Engineer: The target is a TipAS antibiotic-recognition domain-containing protein from Olsenella, possibly just one domain of it. Where does our 73-residue minibinder sit?

Analyst: At a mostly helical site, rich in aromatic and aliphatic side chains and bordered by charged ones. Every structure and binding outcome here is a computed prediction, with no experimental measurement behind it.

Engineer: The target sequence is: MDDKDAEKSMPRDYEARAKEHWGETGQWAEYEARWAGRTDAEKEDAGSRLMALFSPFARMRAEGADPGCDEAQRQVEKIQSFIDEHYYTCTREVLAGLGQAYGAGGDFTRNIDAAAGPGAAEFASAAVRVYCEKN

The starting binder, our current lead, is: QSRREAIESMFRELEELEEAVEELADESEEAIEEAAEESSSGGLLKFFVQQEKKYGRSAVRRLFANLFILFLQ

The predicted pose of the binder on its target:
Amino acid sequence: MDDKDAEKSMPRDYEARAKEHWGETGQWAEYEARWAGRTDAEKEDAGSRLMALFSPFARMRAEGADPGCDEAQRQVEKIQSFIDEHYYTCTREVLAGLGQAYGAGGDFTRNIDAAAGPGAAEFASAAVRVYCEKN
Amino acid sequence: QSRREAIESMFRELEELEEAVEELADESEEAIEEAAEESSSGGLLKFFVQQEKKYGRSAVRRLFANLFILFLQ
């Protein structure tokens, strides 16, 4: 096996690698259908817009707002609607799982906070929990 | 490039979690807590092991996909 074969065996496209791992799920099919025909620029724009929707949570946390307040709850609804429109069907059950993962302290938490501000993911997680209990 | 590095880190975290969840699915709550305390992703580990125990492997795989898809772009 030469160096060219080793290089080919380690693909750098994480979307393709993730599809190999989890591509059998219905949500993966929905994602591909909703993103078919989008340019790379449109894809980057949608991804950036999703992250920007988390920024109000950092501000609300800094102000000492209650995650159950009207503003926080409306923001969760915007996020749910955005995911549902641009990614995959985002039921209350799907959203609840995402919210728990957001606040769990891993790389996903760190990446949300890096994009949106300190404590954004944890506040979002709490707001999602309240939202899913009410709706 | 830093976005690419972040995506790689999140992908590898899920790969490692998938393996750990499989190993811990039949373990006691005490063993799961000990593993979580030793991991920088311990909160996610506990969450996913609980999902596997309650809803099974397919539910965990769907959640991995749902979570990762949102960060691909």
């Amino acid at each position: 096996m030469d160096d060219k074969d080793a290089e080919k065996s380690m693909p750098r496209d994480y979307e393709a690698r993730a599809k190999e791992h989890w591509g059998e799920t219905g949500q993966w099919a929905e994602y591909e259908a909703r993103w078919a025909g989008r340019t790379d620029a449109e894809k980057e724009d949608a991804g950036s817009r999703l992250m920007a929707l988390f920024s109000p949570f950092a501000r609300m946390r800094a102000e000492g707002a209650d995650p159950g307040c009207d503003e926080a709850q409306r923001q969760v609804e915007k996020i749910q609607s955005f995911i549902d429109e641009h990614y995959y069907t985002c039921t209350r059950e799907v959203l609840a799982g995402l919210g728990q993962a957001y606040g769990a302290g891993g790389d996903f938490t760190r990446n949300i906070d890096a994009a949106a501000g300190p404590g954004a993911a944890e506040f979002a997680s709490a707001a999602v929990r309240v939202y899913c209990e009410k709706n | 490039q830093s976005r690419r590095e972040a995506i790689e880190s999140m992908f590898r975290e899920l790969e490692e979690l998938e393996e750990a969840v499989e190993e811990l699915a039949d373990e006691s709550e005490e063993a799961i807590e000990e593993a979580a305390e030793e991991s920088s992703s311990g909160g996610l580990l506990k969450f996913f092991v609980q999902q596997e125990k309650k809803y099974g492997r397919s539910a965990v795989r769907r959640l991995f996909a749902n979570l990762f898809i949102l960060f691909l772009q």

The first candidate is R61H+F71Y. Binder R61, in helix 4, hydrogen-bonds to the backbone of target H21 and forms a salt bridge with E24. F71, in the same helix, lies against target M51, F108 and I112. What happens to binding?

Analyst: It likely goes down sharply. H61 trades those polar links for contact with target W22, and Y71 loses I112. Histidine may be too short for the salt bridge, and a hydroxyl may be costly among nonpolar neighbors.

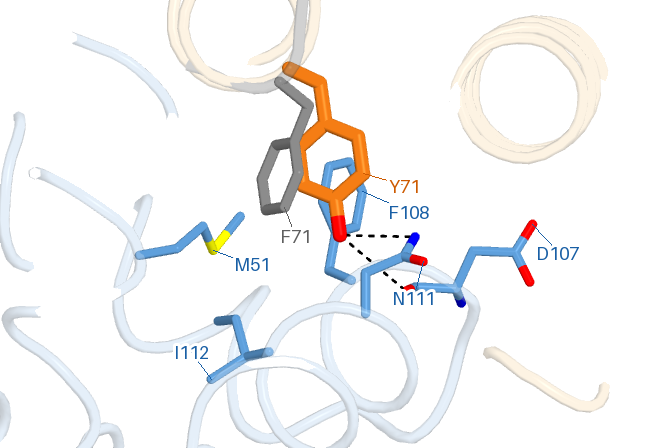
F71Y near target M51, F108 and I112, with the old side chain gray, the new one orange and target residues blue. These views use one predicted model apiece and draw its polar contacts as dashes; a bond that most other predictions lack is treated as absent in the text.

Engineer: Take E13I+L44A. Binder E13, in helix 1, touches target G106 and D107, hydrogen-bonding to the latter's backbone despite their like charges. L44, in helix 3, meets target A101 and A104. How does this compare with the current lead?

Analyst: It is predicted to bind worse. I13 still touches target D107 but cannot make the hydrogen bond, while A44 only grazes A104. Those losses may outweigh any relief from repulsion.

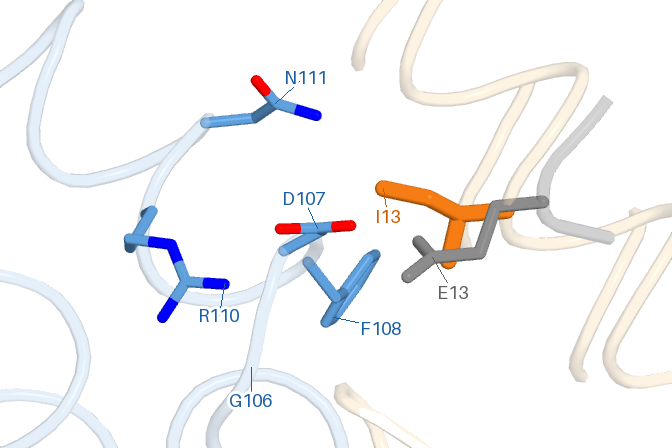
E13I beside target G106, D107 and F108.

Engineer: In F11T+R62F, binder F11 starts among target Y14, R17, A18, H21 and W22, and R62 against target T25. Is the pair deleterious?

Analyst: Yes, severely, by prediction. No reliable bound arrangement emerges, so new contacts are unknown. Threonine plausibly leaves much of the ring's space empty, though R62F could contribute.

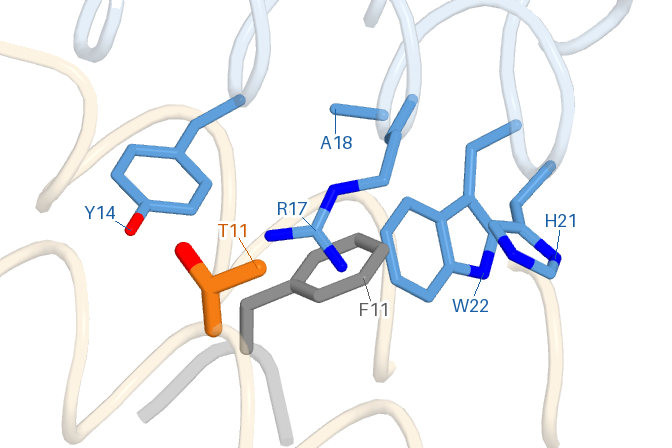
F11T with target Y14, R17, A18, H21 and W22.

Engineer: Consider R12W+I69L+L72V. Binder R12 has no consistent partner, I69 sits among target W28, Y31, Y87 and Y88, and L72, in the tail, touches target Y14, E15 and Y31. What's the likely effect?

Analyst: Likely a large loss in binding. W12 finds no partner either, L69 loses target Y87, and V72 keeps no lasting contact. This aromatic region seems sensitive to side-chain shape and reach.

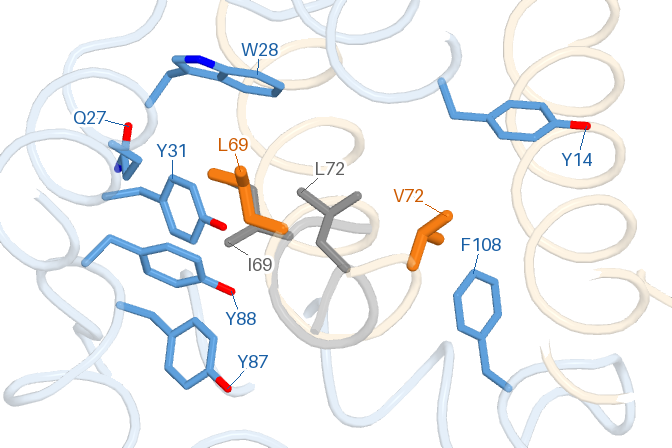
I69L+L72V amid target Y14, W28, Y31, Y87 and Y88.

Engineer: Binder N66 touches target Q27 and Y88, with a backbone hydrogen bond to Y88. Terminal Q73 hydrogen-bonds to target Y31 and touches W35 and K43. How would N66T+Q73Y change the interaction?

Analyst: It would strengthen it, the prediction says, making this the current lead. T66 keeps its contacts and adds target V94, perhaps through its methyl group. Y73 gives up the Y31 bond but bonds to target E15 and spans P11, W35, K43 and E44. Either replacement could supply the gain by covering more surface.

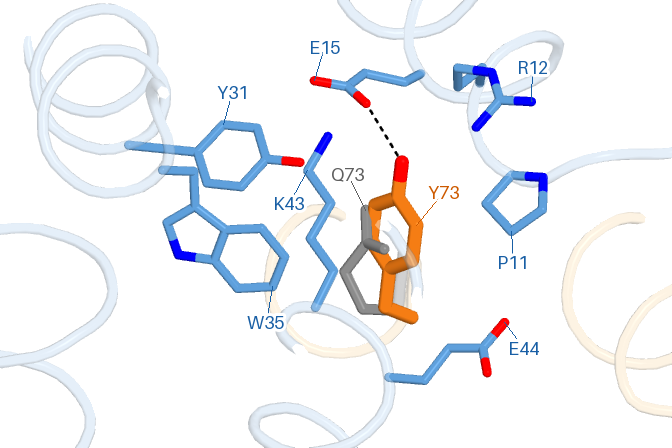
Q73Y near target P11, E15, W35, K43 and E44.

Engineer: Building on that, take L14Y+F71Y. Binder L14 meets target W22 and F108, and F71 now touches target M51, F108, N111 and I112. What happens to binding?

Analyst: It likely drops steeply. Y14 loses target F108, and Y71 hydrogen-bonds to N111 but leaves M51 and I112. F71Y has now appeared in both large losses involving that position, which suggests its hydroxyl fits poorly, though it never comes alone.

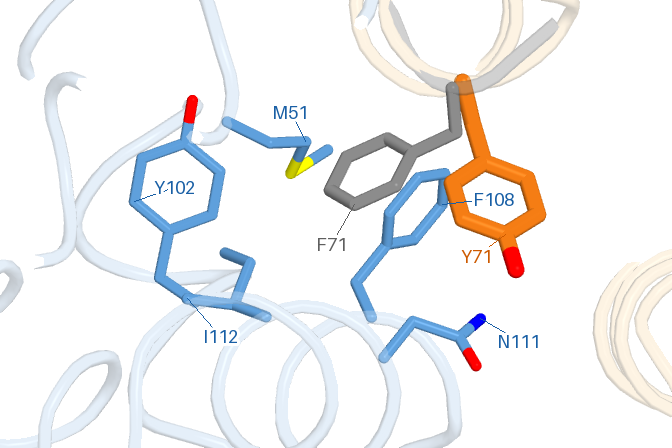
F71Y with target M51, F108, N111 and I112.

Engineer: Binder L67 nestles against target L98, A101, Y102 and F108, and I69 against target W28, Y31, Y87 and Y88. How does L67R+I69A compare with the current lead?

Analyst: It is expected to bind far worse, and no dependable complex is modelled. Burying a charge at 67 and leaving a cavity at 69 are both plausible causes.

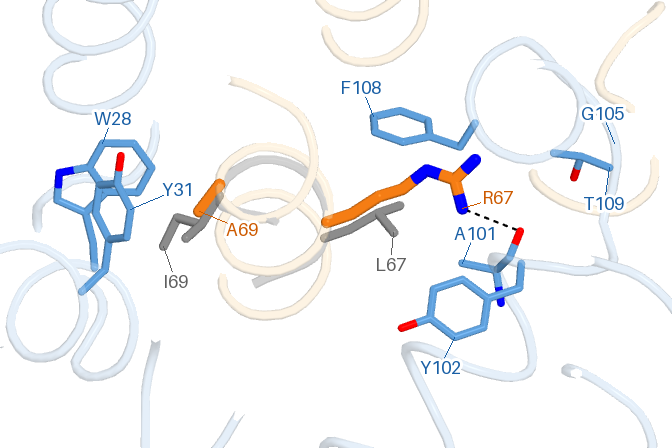
L67R+I69A with target W28, Y31, A101, Y102 and F108.

Engineer: Then E18D+R62E+L67Y. Binder E18 hydrogen-bonds to target W22, R62 touches target T25 and Q27, and L67 occupies that same hydrophobic patch. Is this deleterious?

Analyst: Yes, strongly so in the prediction. D18 and E62 keep their partners. Y67 bonds to the backbone of target G97 but loses Y102. The patch may favor leucine's compact nonpolar shape, although the charge reversal at 62, near target E24, could also matter.

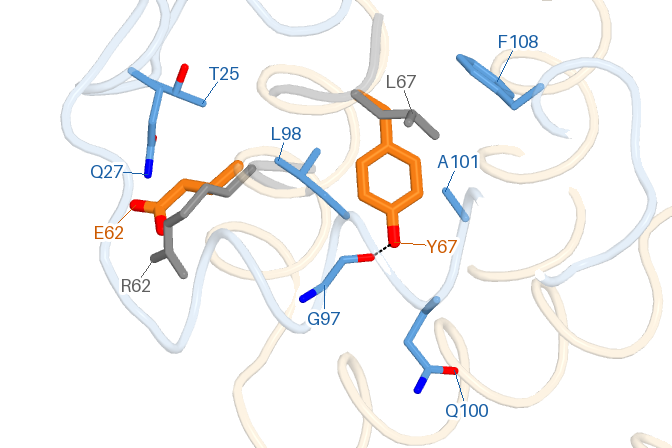
L67Y+R62E with target T25, Q27, G97, L98, A101 and F108.

Engineer: What's the likely effect of E8M+F71M? Binder E8 rests against target Y14, and F71 against target M51, F108, N111 and I112.

Analyst: Likely a loss in binding. M8 retains target Y14, but M71 reaches only M51 and F108. Being nonpolar may not suffice at 71, where a flexible chain seems to fill the space less well than phenylalanine.

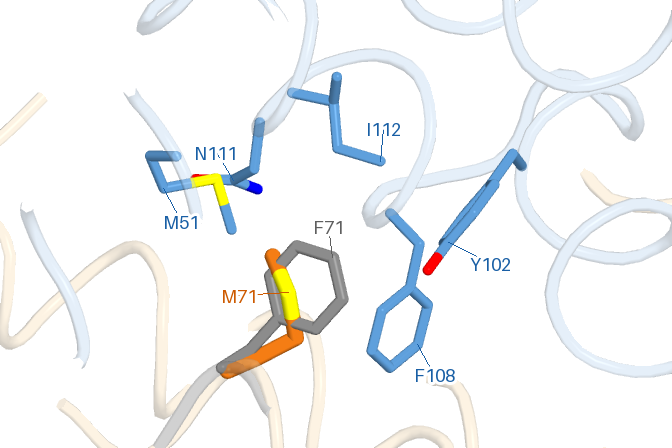
F71M among target M51, F108, N111 and I112.

Engineer: Binder F47 touches target G97 and Q100, F64 touches target W22, and L70 meets target L50, I83, Y87, Y88 and L98. How would F47W+F64L+L70T change the interaction?

Analyst: It would strengthen it, as modelled, and this becomes the current lead. W47 extends to target A96, L64 retains W22, and T70 loses only L98. Binder A65 also gains target W28. The broader ring may help, or the smaller residues may let helix 4 settle, but the contacts don't settle which.

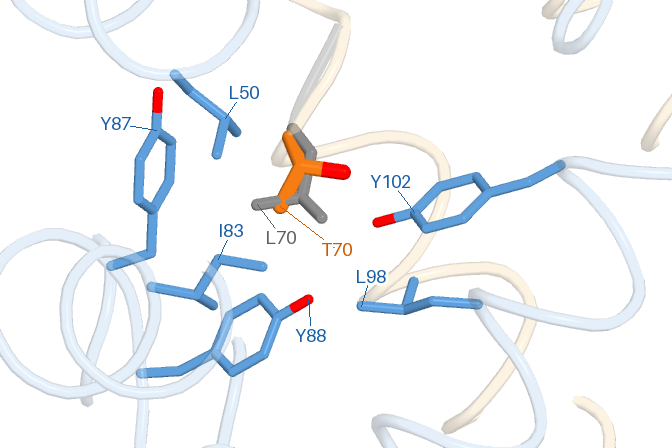
L70T with target L50, I83, Y87, Y88 and L98.

Engineer: From there, Q1K+L64V. Binder Q1 has no regular partner, and L64 leans on target W22. What happens to binding?

Analyst: It likely goes down. K1 just brushes target D107, V64 still meets W22, and binder A65 loses target W28. Valine's lower helix propensity might matter, but the contacts explain little.

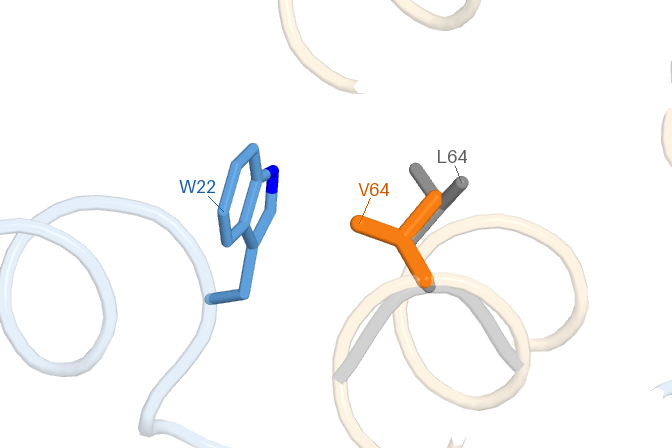
L64V beside target W22.

Engineer: Take L44F+T70L+Y73H. Binder L44 touches target Q100, A101 and A104, T70 touches target L50, I83, Y87 and Y88, and Y73 covers target P11, W35, K43 and E44. How does it compare with the current lead?

Analyst: It is predicted to bind worse. F44 keeps the same partners and L70 regains target L98. H73 bonds to target Y31 but loses P11 and E44, so the smaller terminal ring is a reasonable suspect.

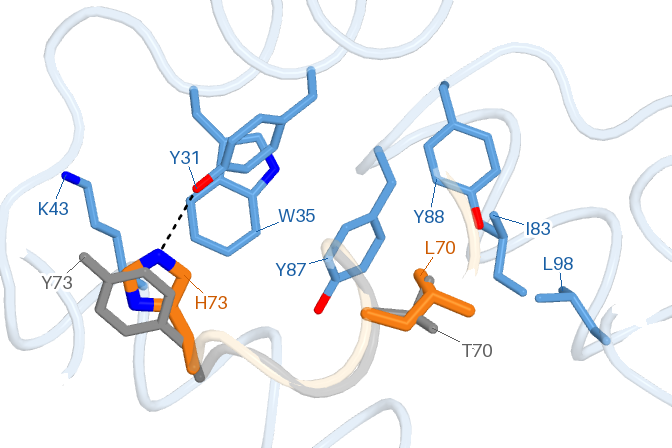
Y73H+T70L with target Y31, W35, K43, I83, Y87, Y88 and L98.

Engineer: Is R3N+F11N deleterious? Binder R3 only skims target N111, while F11 spans target Y14, R17, A18, H21 and W22.

Analyst: Yes, it is predicted to be highly deleterious. N3 has no stable partner, N11 scarcely reaches target Y14, and binder L14 loses target W22. As with F11T, a small polar residue probably cannot stand in for the ring.

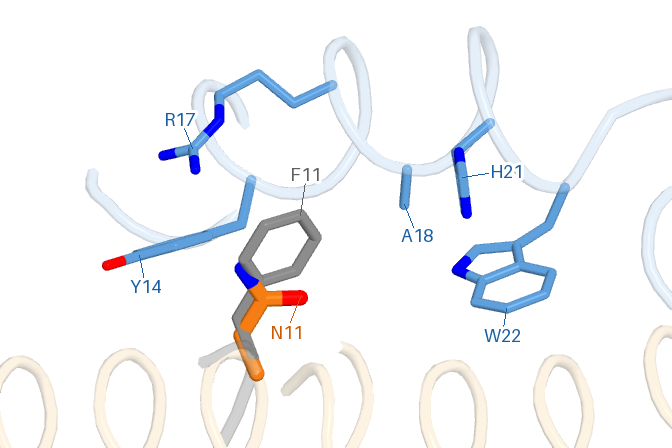
F11N with target Y14, R17, A18, H21 and W22.

Engineer: In E13M+L44A, binder E13 starts bonded to the backbone of target D107 and touching F108, with L44 on target Q100, A101 and A104. What's the likely effect?

Analyst: Likely a large loss in binding. M13 keeps only target F108, and A44 only Q100. Binder M10 also loses target D107 and N111, as in E13I+L44A. This edge seems to loosen, but both candidates carry L44A, so the blame cannot be divided.

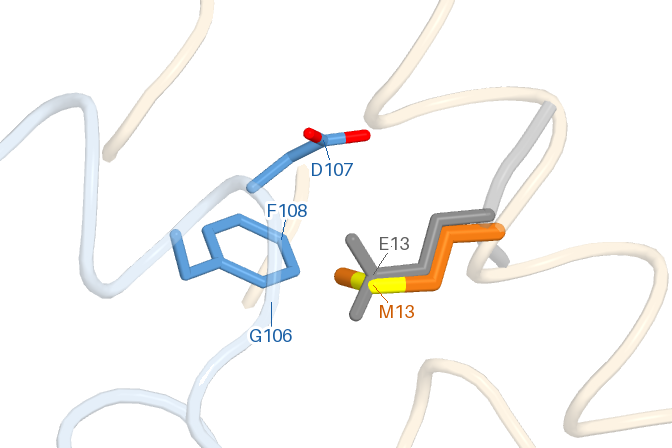
E13M near target G106, D107 and F108.

Engineer: Binder M10 touches target D107, F108 and N111, and Y73 covers target P11, W35, K43 and E44. How would M10I+Y73N change the interaction?

Analyst: It would likely weaken it. I10 loses target N111, N73 loses P11 and E44, and binder T70 slips from target L50, Y87 and Y88. Both shorter side chains may simply lack the reach.

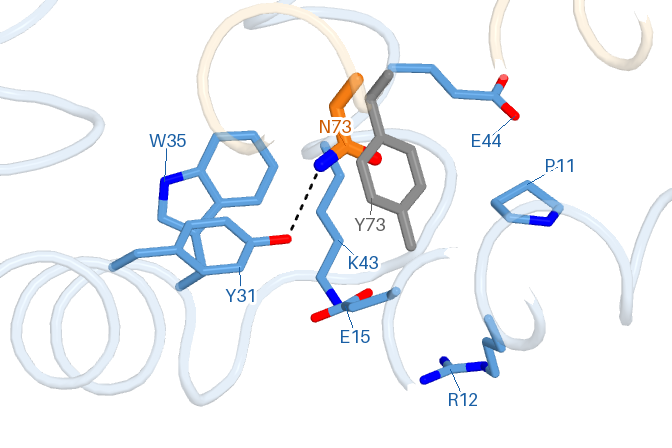
Y73N with target P11, W35, K43 and E44.

Engineer: Consider R3E+F68K. Binder R3 lightly touches target N111, and F68 lies against target Y14, A18 and W22. What happens to binding?

Analyst: It likely falls a long way. E3 has no steady partner, K68 loses target Y14, and binder L67 loses target F108. A charge probably sits poorly in this aromatic cluster, though R3E also reverses a charge.

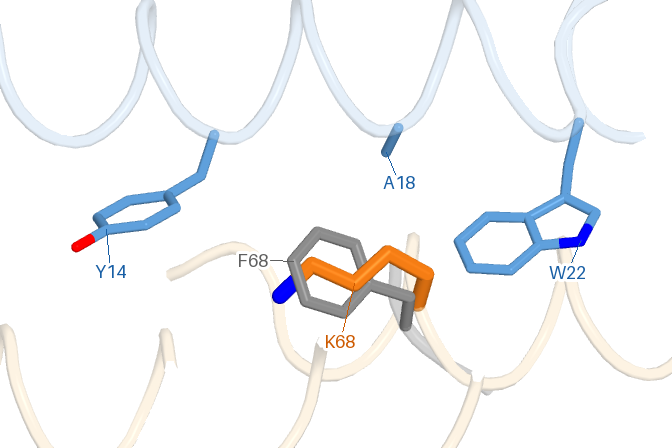
F68K among target Y14, A18 and W22.

Engineer: Binder I7 touches target Y14, and S41, in a loop, grazes target A104 and G106. How does I7L+S41T compare with the current lead?

Analyst: It is predicted to bind better, so it takes over. L7 adds target M10, and T41 settles against A104. Binder E8 gains a hydrogen bond to target Y14 and a salt bridge with R17, though each also appears in weaker candidates. Snugger packing at the edges may explain the gain.

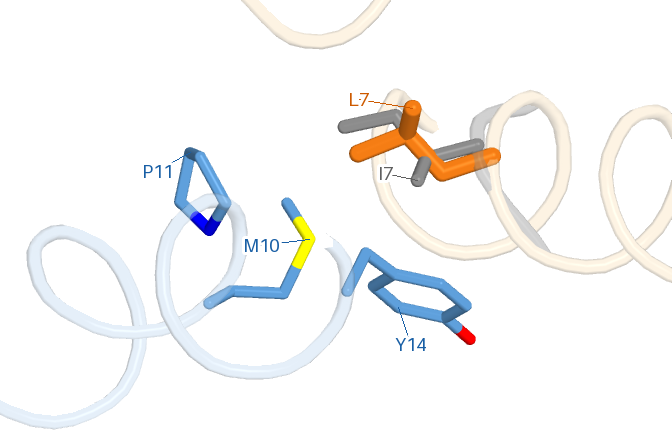
I7L beside target M10, P11 and Y14.

Engineer: Which design is best overall?

Analyst: That one, carrying I7L+S41T+F47W+F64L+N66T+L70T+Q73Y. Its interface is modelled with confidence, and its predicted binding is far better than the starting binder's.

Its sequence is: QSRREALESMFRELEELEEAVEELADESEEAIEEAAEESSTGGLLKWFVQQEKKYGRSAVRRLLATLFITFLY

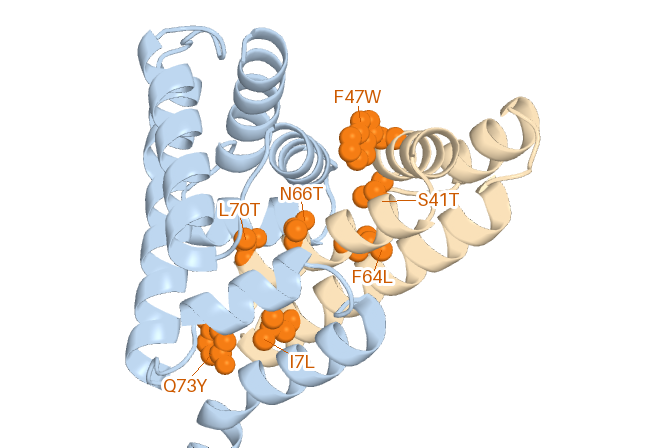
The whole final complex, with the target pale blue, the binder pale orange and side chains that differ from the start as orange spheres.

Engineer: What does this target want from a binder?

Analyst: The predictions favor a well-fitted hydrophobic core on helices 1 and 4, with the caveat that no replacement is tested alone. That means phenylalanine at binder 11 and 68 by target Y14 and A18, and at 71 by M51, F108 and I112. It also means leucine at 67 by target L98 and A101, isoleucine at 69 among W28, Y31, Y87 and Y88, and leucine at 14 and 72.

Around that core, they favor binder L7, M10, T41, L44, W47, L64, T66, T70 and a broad tyrosine at 73, with E13 bonding to the backbone of target D107 and R61 pairing with target E24. They argue against charges at binder 67 or 68, tyrosine at 67 or 71, and small side chains at 11, 44, 69 or 72. A new hydrogen bond does not appear to repay lost hydrophobic contact in the core.